Substitutions in a nanobody against a halobacterial output domain

The target was a Halobacterial output domain-containing protein.

Target sequence: MSSAVDSAADRPTHHLHHDWSGEEWASDRIVQAIAEYENEHLEDLPPLSNSINPEAIDSAFESTDGSAGKAGCITFSYYGYTVLVQSTGQILIKKN

Starting nanobody, numbered sequentially along the chain: AVQLQASGGGFVQPGGSLRLSCAASGFLISDAAMGWFRQAPGKEREFVSSIRSVTLSTNYADSVKGRFTISRDNSKNTVYLQMNSLRAEDTATYYCAKVGANSDYEPLDYWGQGTQVTVSS

A model of the two together, with the target as the first chain:
Amino acid sequence: MSSAVDSAADRPTHHLHHDWSGEEWASDRIVQAIAEYENEHLEDLPPLSNSINPEAIDSAFESTDGSAGKAGCITFSYYGYTVLVQSTGQILIKKN
Amino acid sequence: AVQLQASGGGFVQPGGSLRLSCAASGFLISDAAMGWFRQAPGKEREFVSSIRSVTLSTNYADSVKGRFTISRDNSKNTVYLQMNSLRAEDTATYYCAKVGANSDYEPLDYWGQGTQVTVSS
């Protein structure tokens, strides 16, 4: 059973919960997680900025004019992964 | 003890350049996002620039973009701020600090006396 799940259709979706009120950036956590999944050093991964501006992720759901924060999600590709970042703090990471 | 020592300030003419240094002890800058802040007399402290430890992403206040460059040298446990095309409004005491995501670029920890930068003709 478990050995049969190596196909692309059965690849796990990794789940992170990000606390937007905390001191860490979501973009940092995503890069760190993918480095772990690949068993690679951070410096060996391509810069996230080649795929998406890290600040765009980290400020995506902030108000731009002082109003309440926005609901929604962002999706992007990075290092062979599809990443979905939800305003709720749920981050889904799946290898393509 | 955790210490952040900013240095490299001075007196410079408009259009000039200075390079500030922030030497850290008691922790590794490779583990922390670091930032520069400044405060002119009678004004609130304002964010200048930051550099992250993981993505290495940099951020700059709009007033300094294109003129200032933040960098780090983990082997010397030091963060730098290269300031070019200096203007009178850049006159302030400059401080370095650790930063976090929810500070709106405000420091998490703020140590040291800072270093004075004076831009005057």

All structures and binding effects here are model predictions, and experiments might show otherwise.

The first round tested T55S in the binder's CDR2, and the variant ranked lower than the starting design, which remained the incumbent. Thr55 had packed against the target's helical residues Ser27 and Asp28, hydrogen bonding to Asp28 through both backbone and side chain. The serine variant could not be placed reliably on the target. Serine keeps the hydroxyl but lacks the methyl group, which may have supplied packing and oriented that hydroxyl.

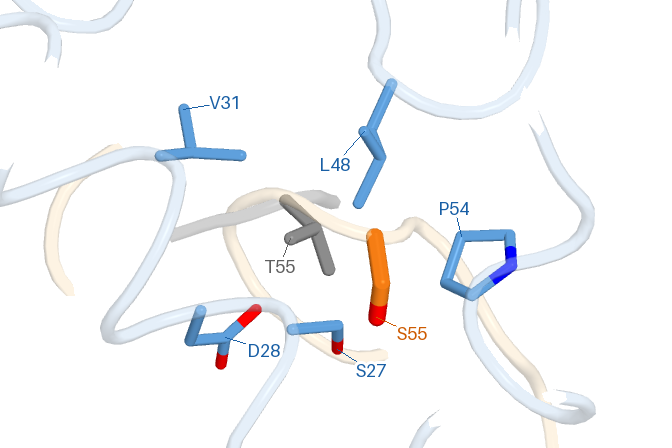
T55S near target Ser27, Asp28 and Pro54, with the old side chain gray, the new one orange and target residues blue. Here and below, any dashes link polar atoms that lie close in one sampled model; the discussion ignores those that don't recur across predictions.

N102L, in CDR3, was computed to be unfavorable. Asn102 had rested on Ser21 and hydrogen bonded to the backbone of Trp20, Ser21 and Gly22 in a target loop. Leucine is similar in size, but its side chain cannot form hydrogen bonds, a likely reason why no dependable complex emerged.

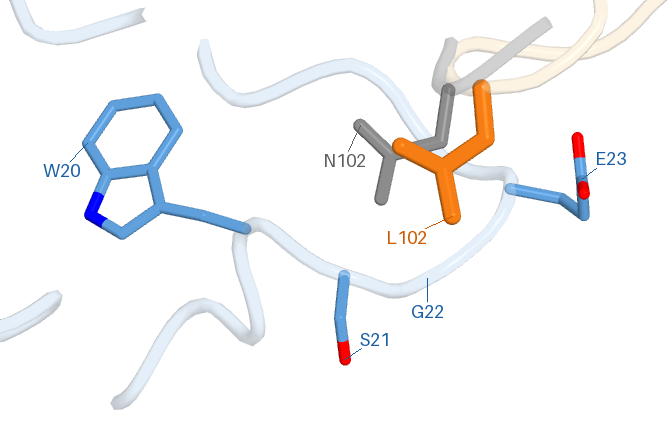
N102L beside target Trp20, Ser21, Gly22 and Glu23.

The predicted effect of A101G, also in CDR3, was negative. Ala101 had paired its backbone with that of target Glu23 while packing against Glu23, Glu24 and Trp25. The variant's binding mode was uncertain. Glycine can make the same backbone bond, so the cost may have come from the missing methyl group or a more flexible loop.

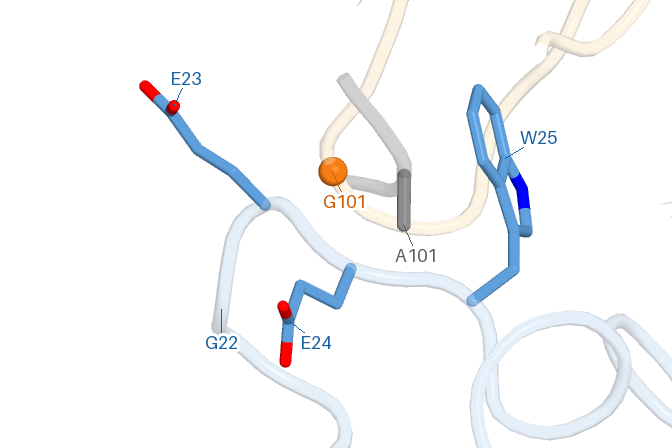
A101G beside target Gly22, Glu23, Glu24 and Trp25.

In CDR1, the substitution A33M ranked lower than the incumbent. Ala33 had lain against target Trp25, and methionine yielded no trustworthy arrangement of the two proteins. Although methionine often packs well on aromatic rings, there may have been room here for only a small side chain.

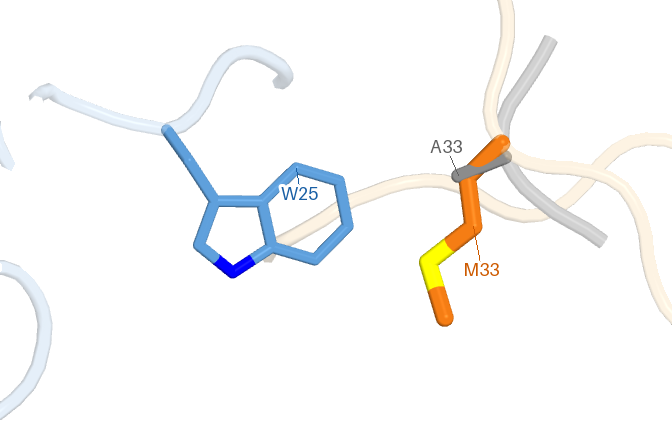
A33M next to target Trp25.

Round five introduced N59H in CDR2, with a negative predicted effect. Asn59 had packed against target Glu55 and hydrogen bonded to it. Histidine can also donate a hydrogen bond, but its bulkier ring may have fitted poorly. The modelled complex was too uncertain to confirm this.

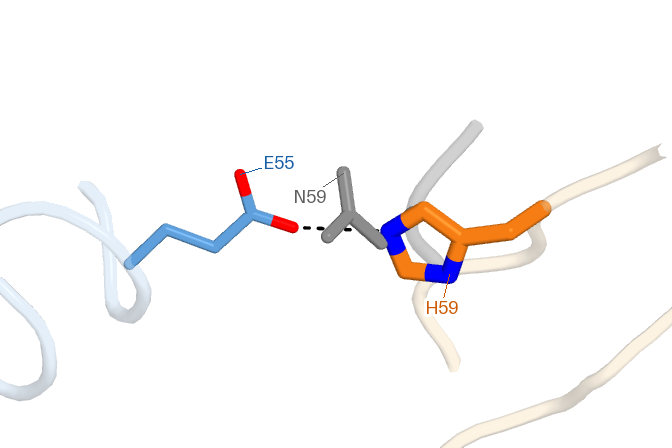
N59H next to target Glu55.

Y105W, in CDR3, ranked higher and became the incumbent. Neither the tyrosine nor the tryptophan kept a consistent contact with the target, so the contacts did not explain the gain. An influence of the larger ring on the shape of CDR3 was one possibility.

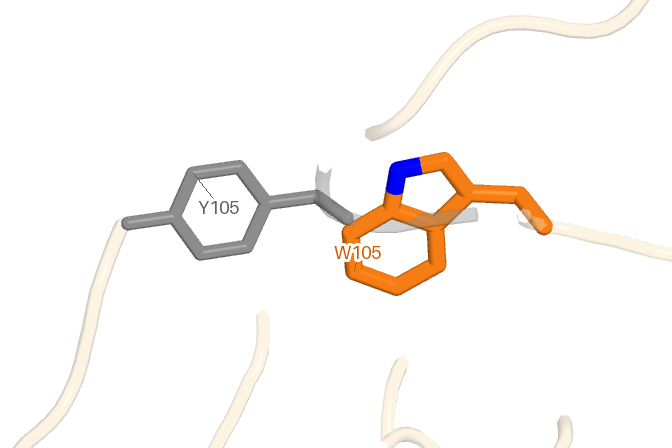
Y105W, with the old binder laid onto the new pose and no target residue close enough to be drawn.

The neighboring substitution D104E was computed to be favorable and was carried forward with Trp105. Asp104 had made no lasting target contact, whereas glutamate, longer by a methylene group, just grazed target Trp25. The binder's Ala101 and Asn102 also gained backbone hydrogen bonds to target Glu23. With the charge unchanged, the benefit plausibly came from better seating of CDR3 against the target loop.

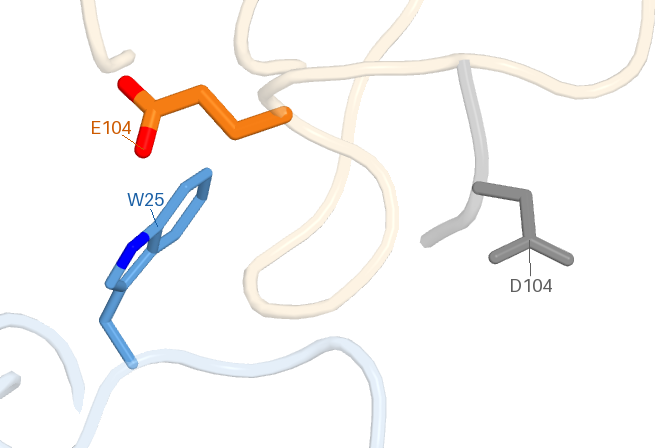
D104E near target Trp25, with the old binder laid onto the new pose.

With S57V in CDR2, the design ranked far higher, and valine joined Glu104 and Trp105 in the incumbent. Ser57 had by then only brushed Pro54 and Glu55 on a target helix, while Val57 packed against both. Its branched hydrocarbon side chain probably suited the proline ring and the aliphatic part of the glutamate better than a small hydroxyl did. Nearby, the binder's Arg52 gained packing against target Asp28 and gave up a salt bridge to Glu55.

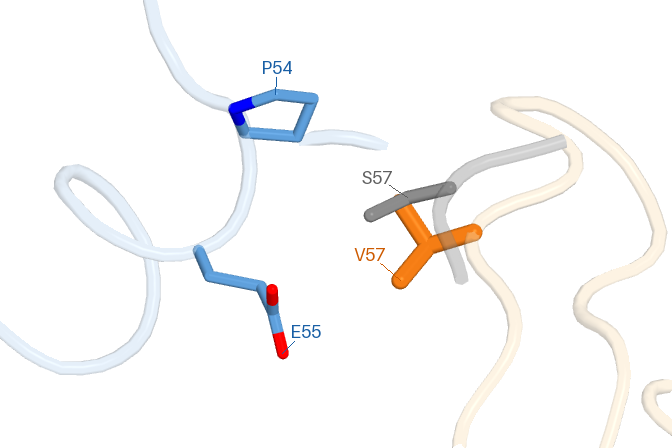
S57V beside target Pro54 and Glu55.

Round nine tried N102K, and its predicted effect was strongly negative. Like asparagine, lysine hydrogen bonded to the backbone of target Trp20 and Gly22. It also reached the Glu24 backbone and packed along Gly22 through Trp25 instead of on Ser21. However, the binder's Ala101 lost its backbone pairing with target Glu23, though it gained a bond to Trp25, and binder Ala33 and Arg52 lost their packing on target Trp25 and Asp28, respectively. The long side chain seemed to win its contacts at the expense of the surrounding interface.

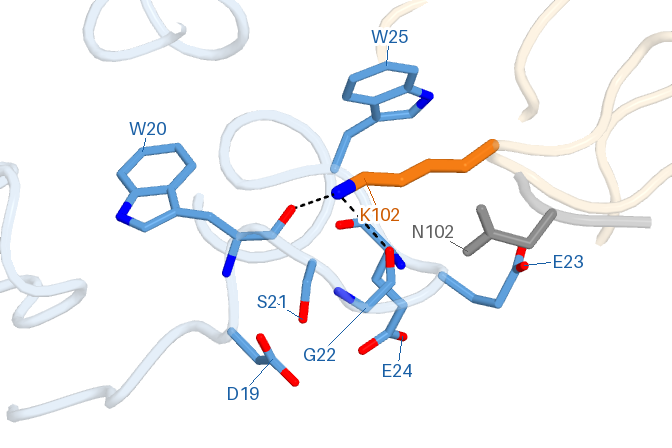
N102K along target Asp19 through Trp25, with the old binder laid onto the new pose.

G100T, in CDR3, was computed to be roughly neutral and was not kept. Gly100 had lightly touched target Glu23 and Trp25, and threonine packed against Glu23. Elsewhere, gains included a hydrogen bond from binder Asn59 to target Glu55, and losses included the bond from binder Asn102 to the backbone of target Trp20. The changes appeared to cancel.

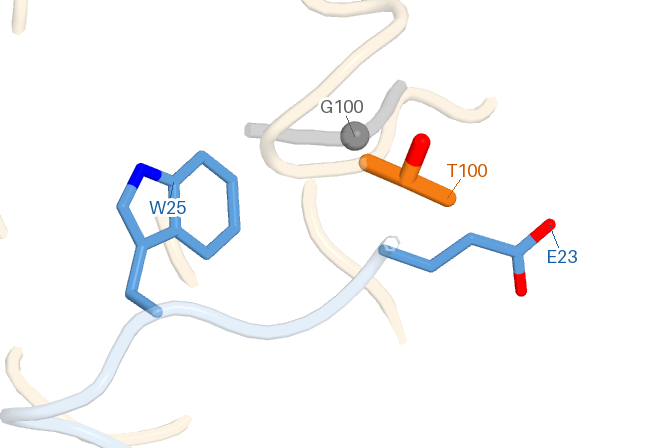
G100T beside target Glu23 and Trp25.

R52V, in CDR2, ranked far lower than the incumbent. Arg52 had packed against target Trp25 and Asp28, hydrogen bonded to Ser27 and formed a salt bridge with Asp58. Valine has neither the reach nor the charge to span this acidic patch, which probably explained the lack of a well-defined complex.

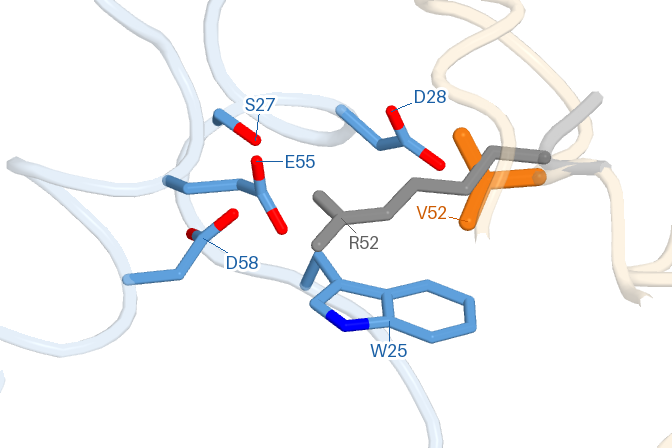
R52V laid onto the earlier design's pose, near target Trp25, Ser27, Asp28 and Asp58.

R52L was computed to be strongly unfavorable, and the binder found no settled position. Leucine reaches farther than valine and might have imitated the arginine's packing against target Trp25, but it could not replace the polar bonds to Ser27 and Asp58. Extra hydrocarbon was apparently not enough.

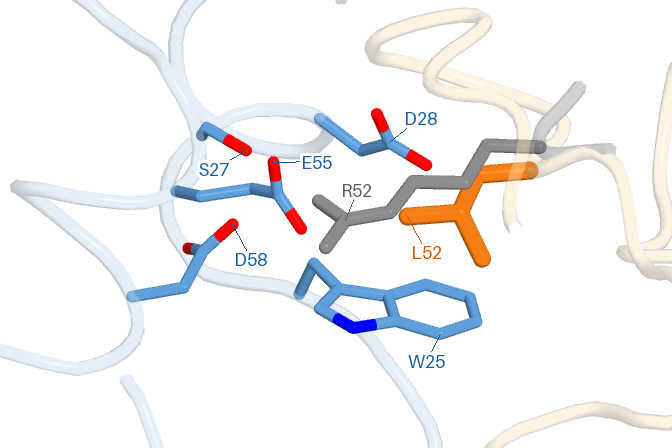
R52L laid onto the earlier design's pose, near target Trp25, Ser27, Asp28 and Asp58.

For R52Y, the predicted effect was large and negative. In principle, tyrosine offered a ring for target Trp25 and a hydroxyl for Ser27 or Asp58, yet no reliable binding mode resulted. A neutral hydrogen bond donor on a rigid ring seemed a poor stand-in for a flexible, positively charged side chain.

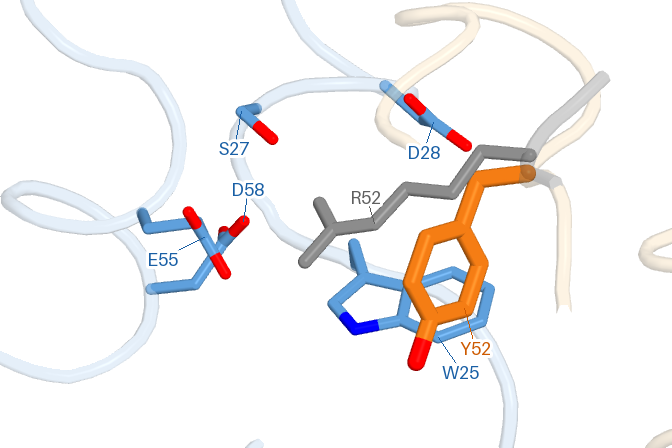
R52Y laid onto the earlier design's pose, near target Trp25, Ser27, Asp28 and Asp58.

Round fourteen applied A101G to the current incumbent, and the variant ranked far lower. Here Ala101 had packed against target Glu23 and Trp25, with its backbone hydrogen bonded to Glu23. Glycine again left the placement of the binder in doubt, suggesting that the retained substitutions had not relieved the need for alanine's packing or backbone restraint.

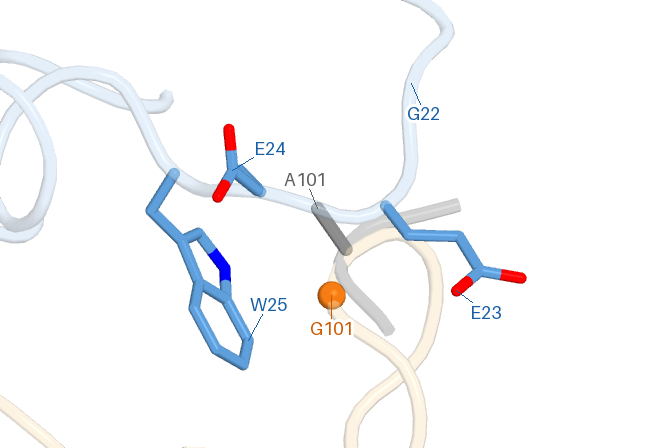
A101G in round fourteen, beside target Gly22 through Trp25.

At the same position, A101R was computed to be highly unfavorable. Arginine preserved the backbone bonds to target Glu23 and the packing on Glu23 and Trp25, adding contact with Glu24 and a hydrogen bond to the Trp20 backbone. Meanwhile, binder Asn102 lost its own bond to that backbone, and binder Ser103 lost a backbone bond to target Glu23. The arginine may have displaced its neighbors, outweighing any attraction to the acidic loop.

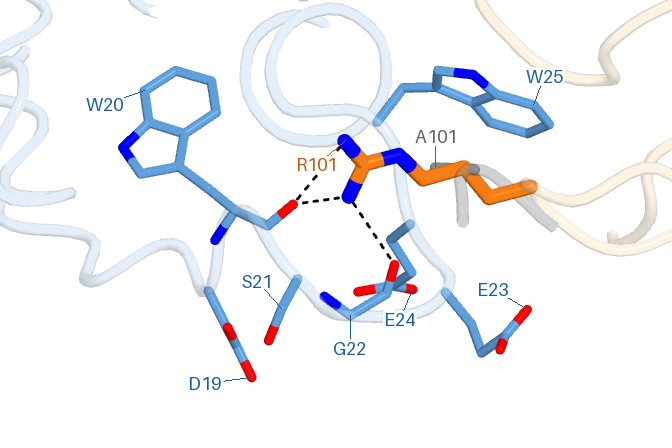
A101R along target Asp19 through Trp25.

R52F had a strongly negative predicted effect. Phenylalanine could offer target Trp25 an aromatic face, but had nothing to replace the arginine's bonds to Ser27 and Asp58, and no convincing complex formed. Valine, leucine, tyrosine and phenylalanine had fared alike despite their different shapes, which pointed to a need for arginine's charge and reach.

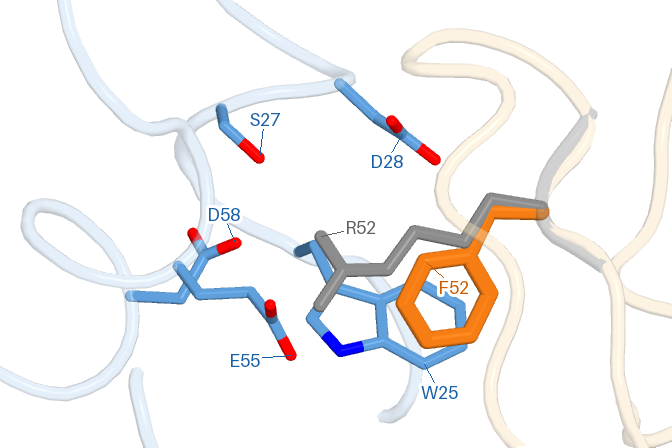
R52F laid onto the earlier design's pose, near target Trp25, Ser27, Asp28 and Asp58.

The N59Y variant ranked far lower. In the incumbent, Asn59 only skimmed target Glu55, whereas tyrosine packed against it and formed a hydrogen bond. Binder Thr55 gained packing on target Pro54, and binder Arg52 lost its packing on target Asp28. That loss had also accompanied the neutral G100T, so the contacts did not readily explain the drop. Together with N59H, the result suggested that rings were poorly tolerated here.

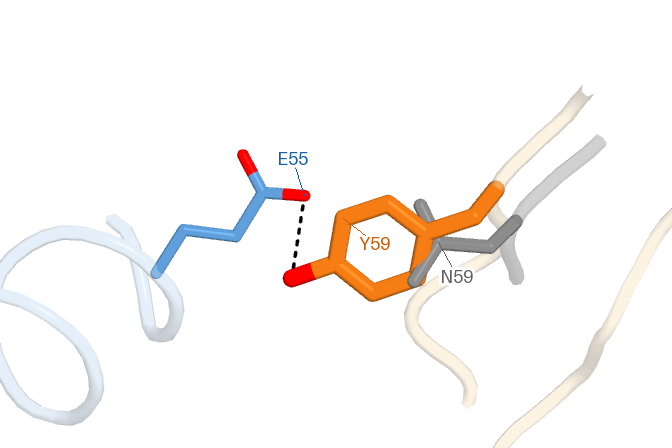
N59Y next to target Glu55.

N102Y was computed to be strongly unfavorable. Tyrosine packed against target Trp25 and Asp58, abandoning the asparagine's hydrogen bonds to Trp20, Gly22 and Glu23. Binder Glu104 gained packing on target Trp25, but binder Ala101 lost its backbone bonds to target Glu23. As with leucine and lysine, the likely lesson was that a compact amide fitted this loop best.

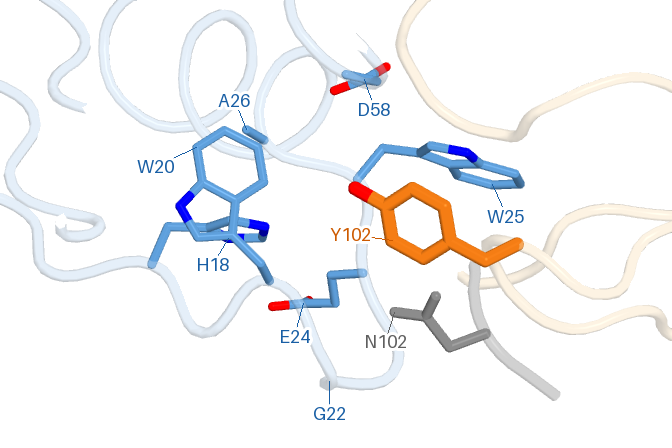
N102Y near target Trp20, Gly22, Trp25 and Asp58.

The best design overall carried S57V, D104E and Y105W. It ranked far higher than the start, and its interface was predicted with moderate confidence.

Final nanobody sequence: AVQLQASGGGFVQPGGSLRLSCAASGFLISDAAMGWFRQAPGKEREFVSSIRSVTLVTNYADSVKGRFTISRDNSKNTVYLQMNSLRAEDTATYYCAKVGANSEWEPLDYWGQGTQVTVSS

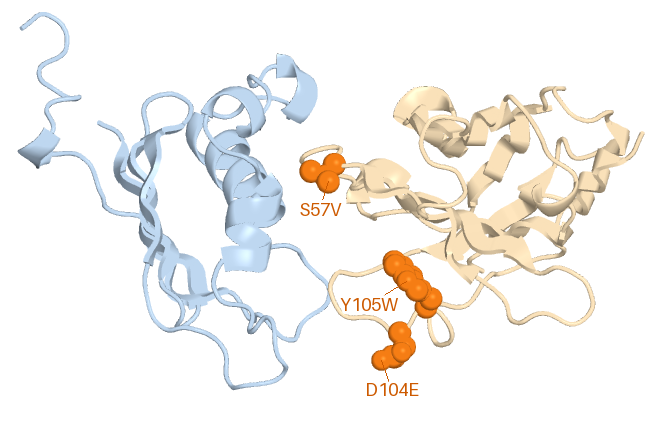
The whole final complex, with the target pale blue, the binder pale orange and the side chains changed by S57V, D104E and Y105W as orange spheres.

Against the target's helices, the predictions favored a CDR2 that combined positive charge with compact packing. Binder Arg52 spanned target Trp25, Ser27, Asp28 and Asp58, while binder Thr55 brought both a hydroxyl and a methyl group to the patch around target Asp28. A small, branched hydrophobic residue at binder position 57, against target Pro54 and Glu55, gave the largest predicted gain. Binder Val54 packed against target Asp28, Val31, Gln32 and Leu42, but was never varied.

Along the target loop from Trp20 to Trp25, the predictions favored small side chains and backbone hydrogen bonds. On the binder, this meant alanine at 33 and 101 and asparagine at 102, supported by the untested Ser103. Glutamate at 104 and tryptophan at 105 were preferred despite little or no direct contact, and position 100 accepted glycine or threonine. The predictions argued against uncharged hydrophobic or aromatic residues at 52, trimming the methyl group from 55 or 101, rings at 59, and longer or more hydrophobic side chains at 33, 101 or 102, even where a replacement made new contacts of its own.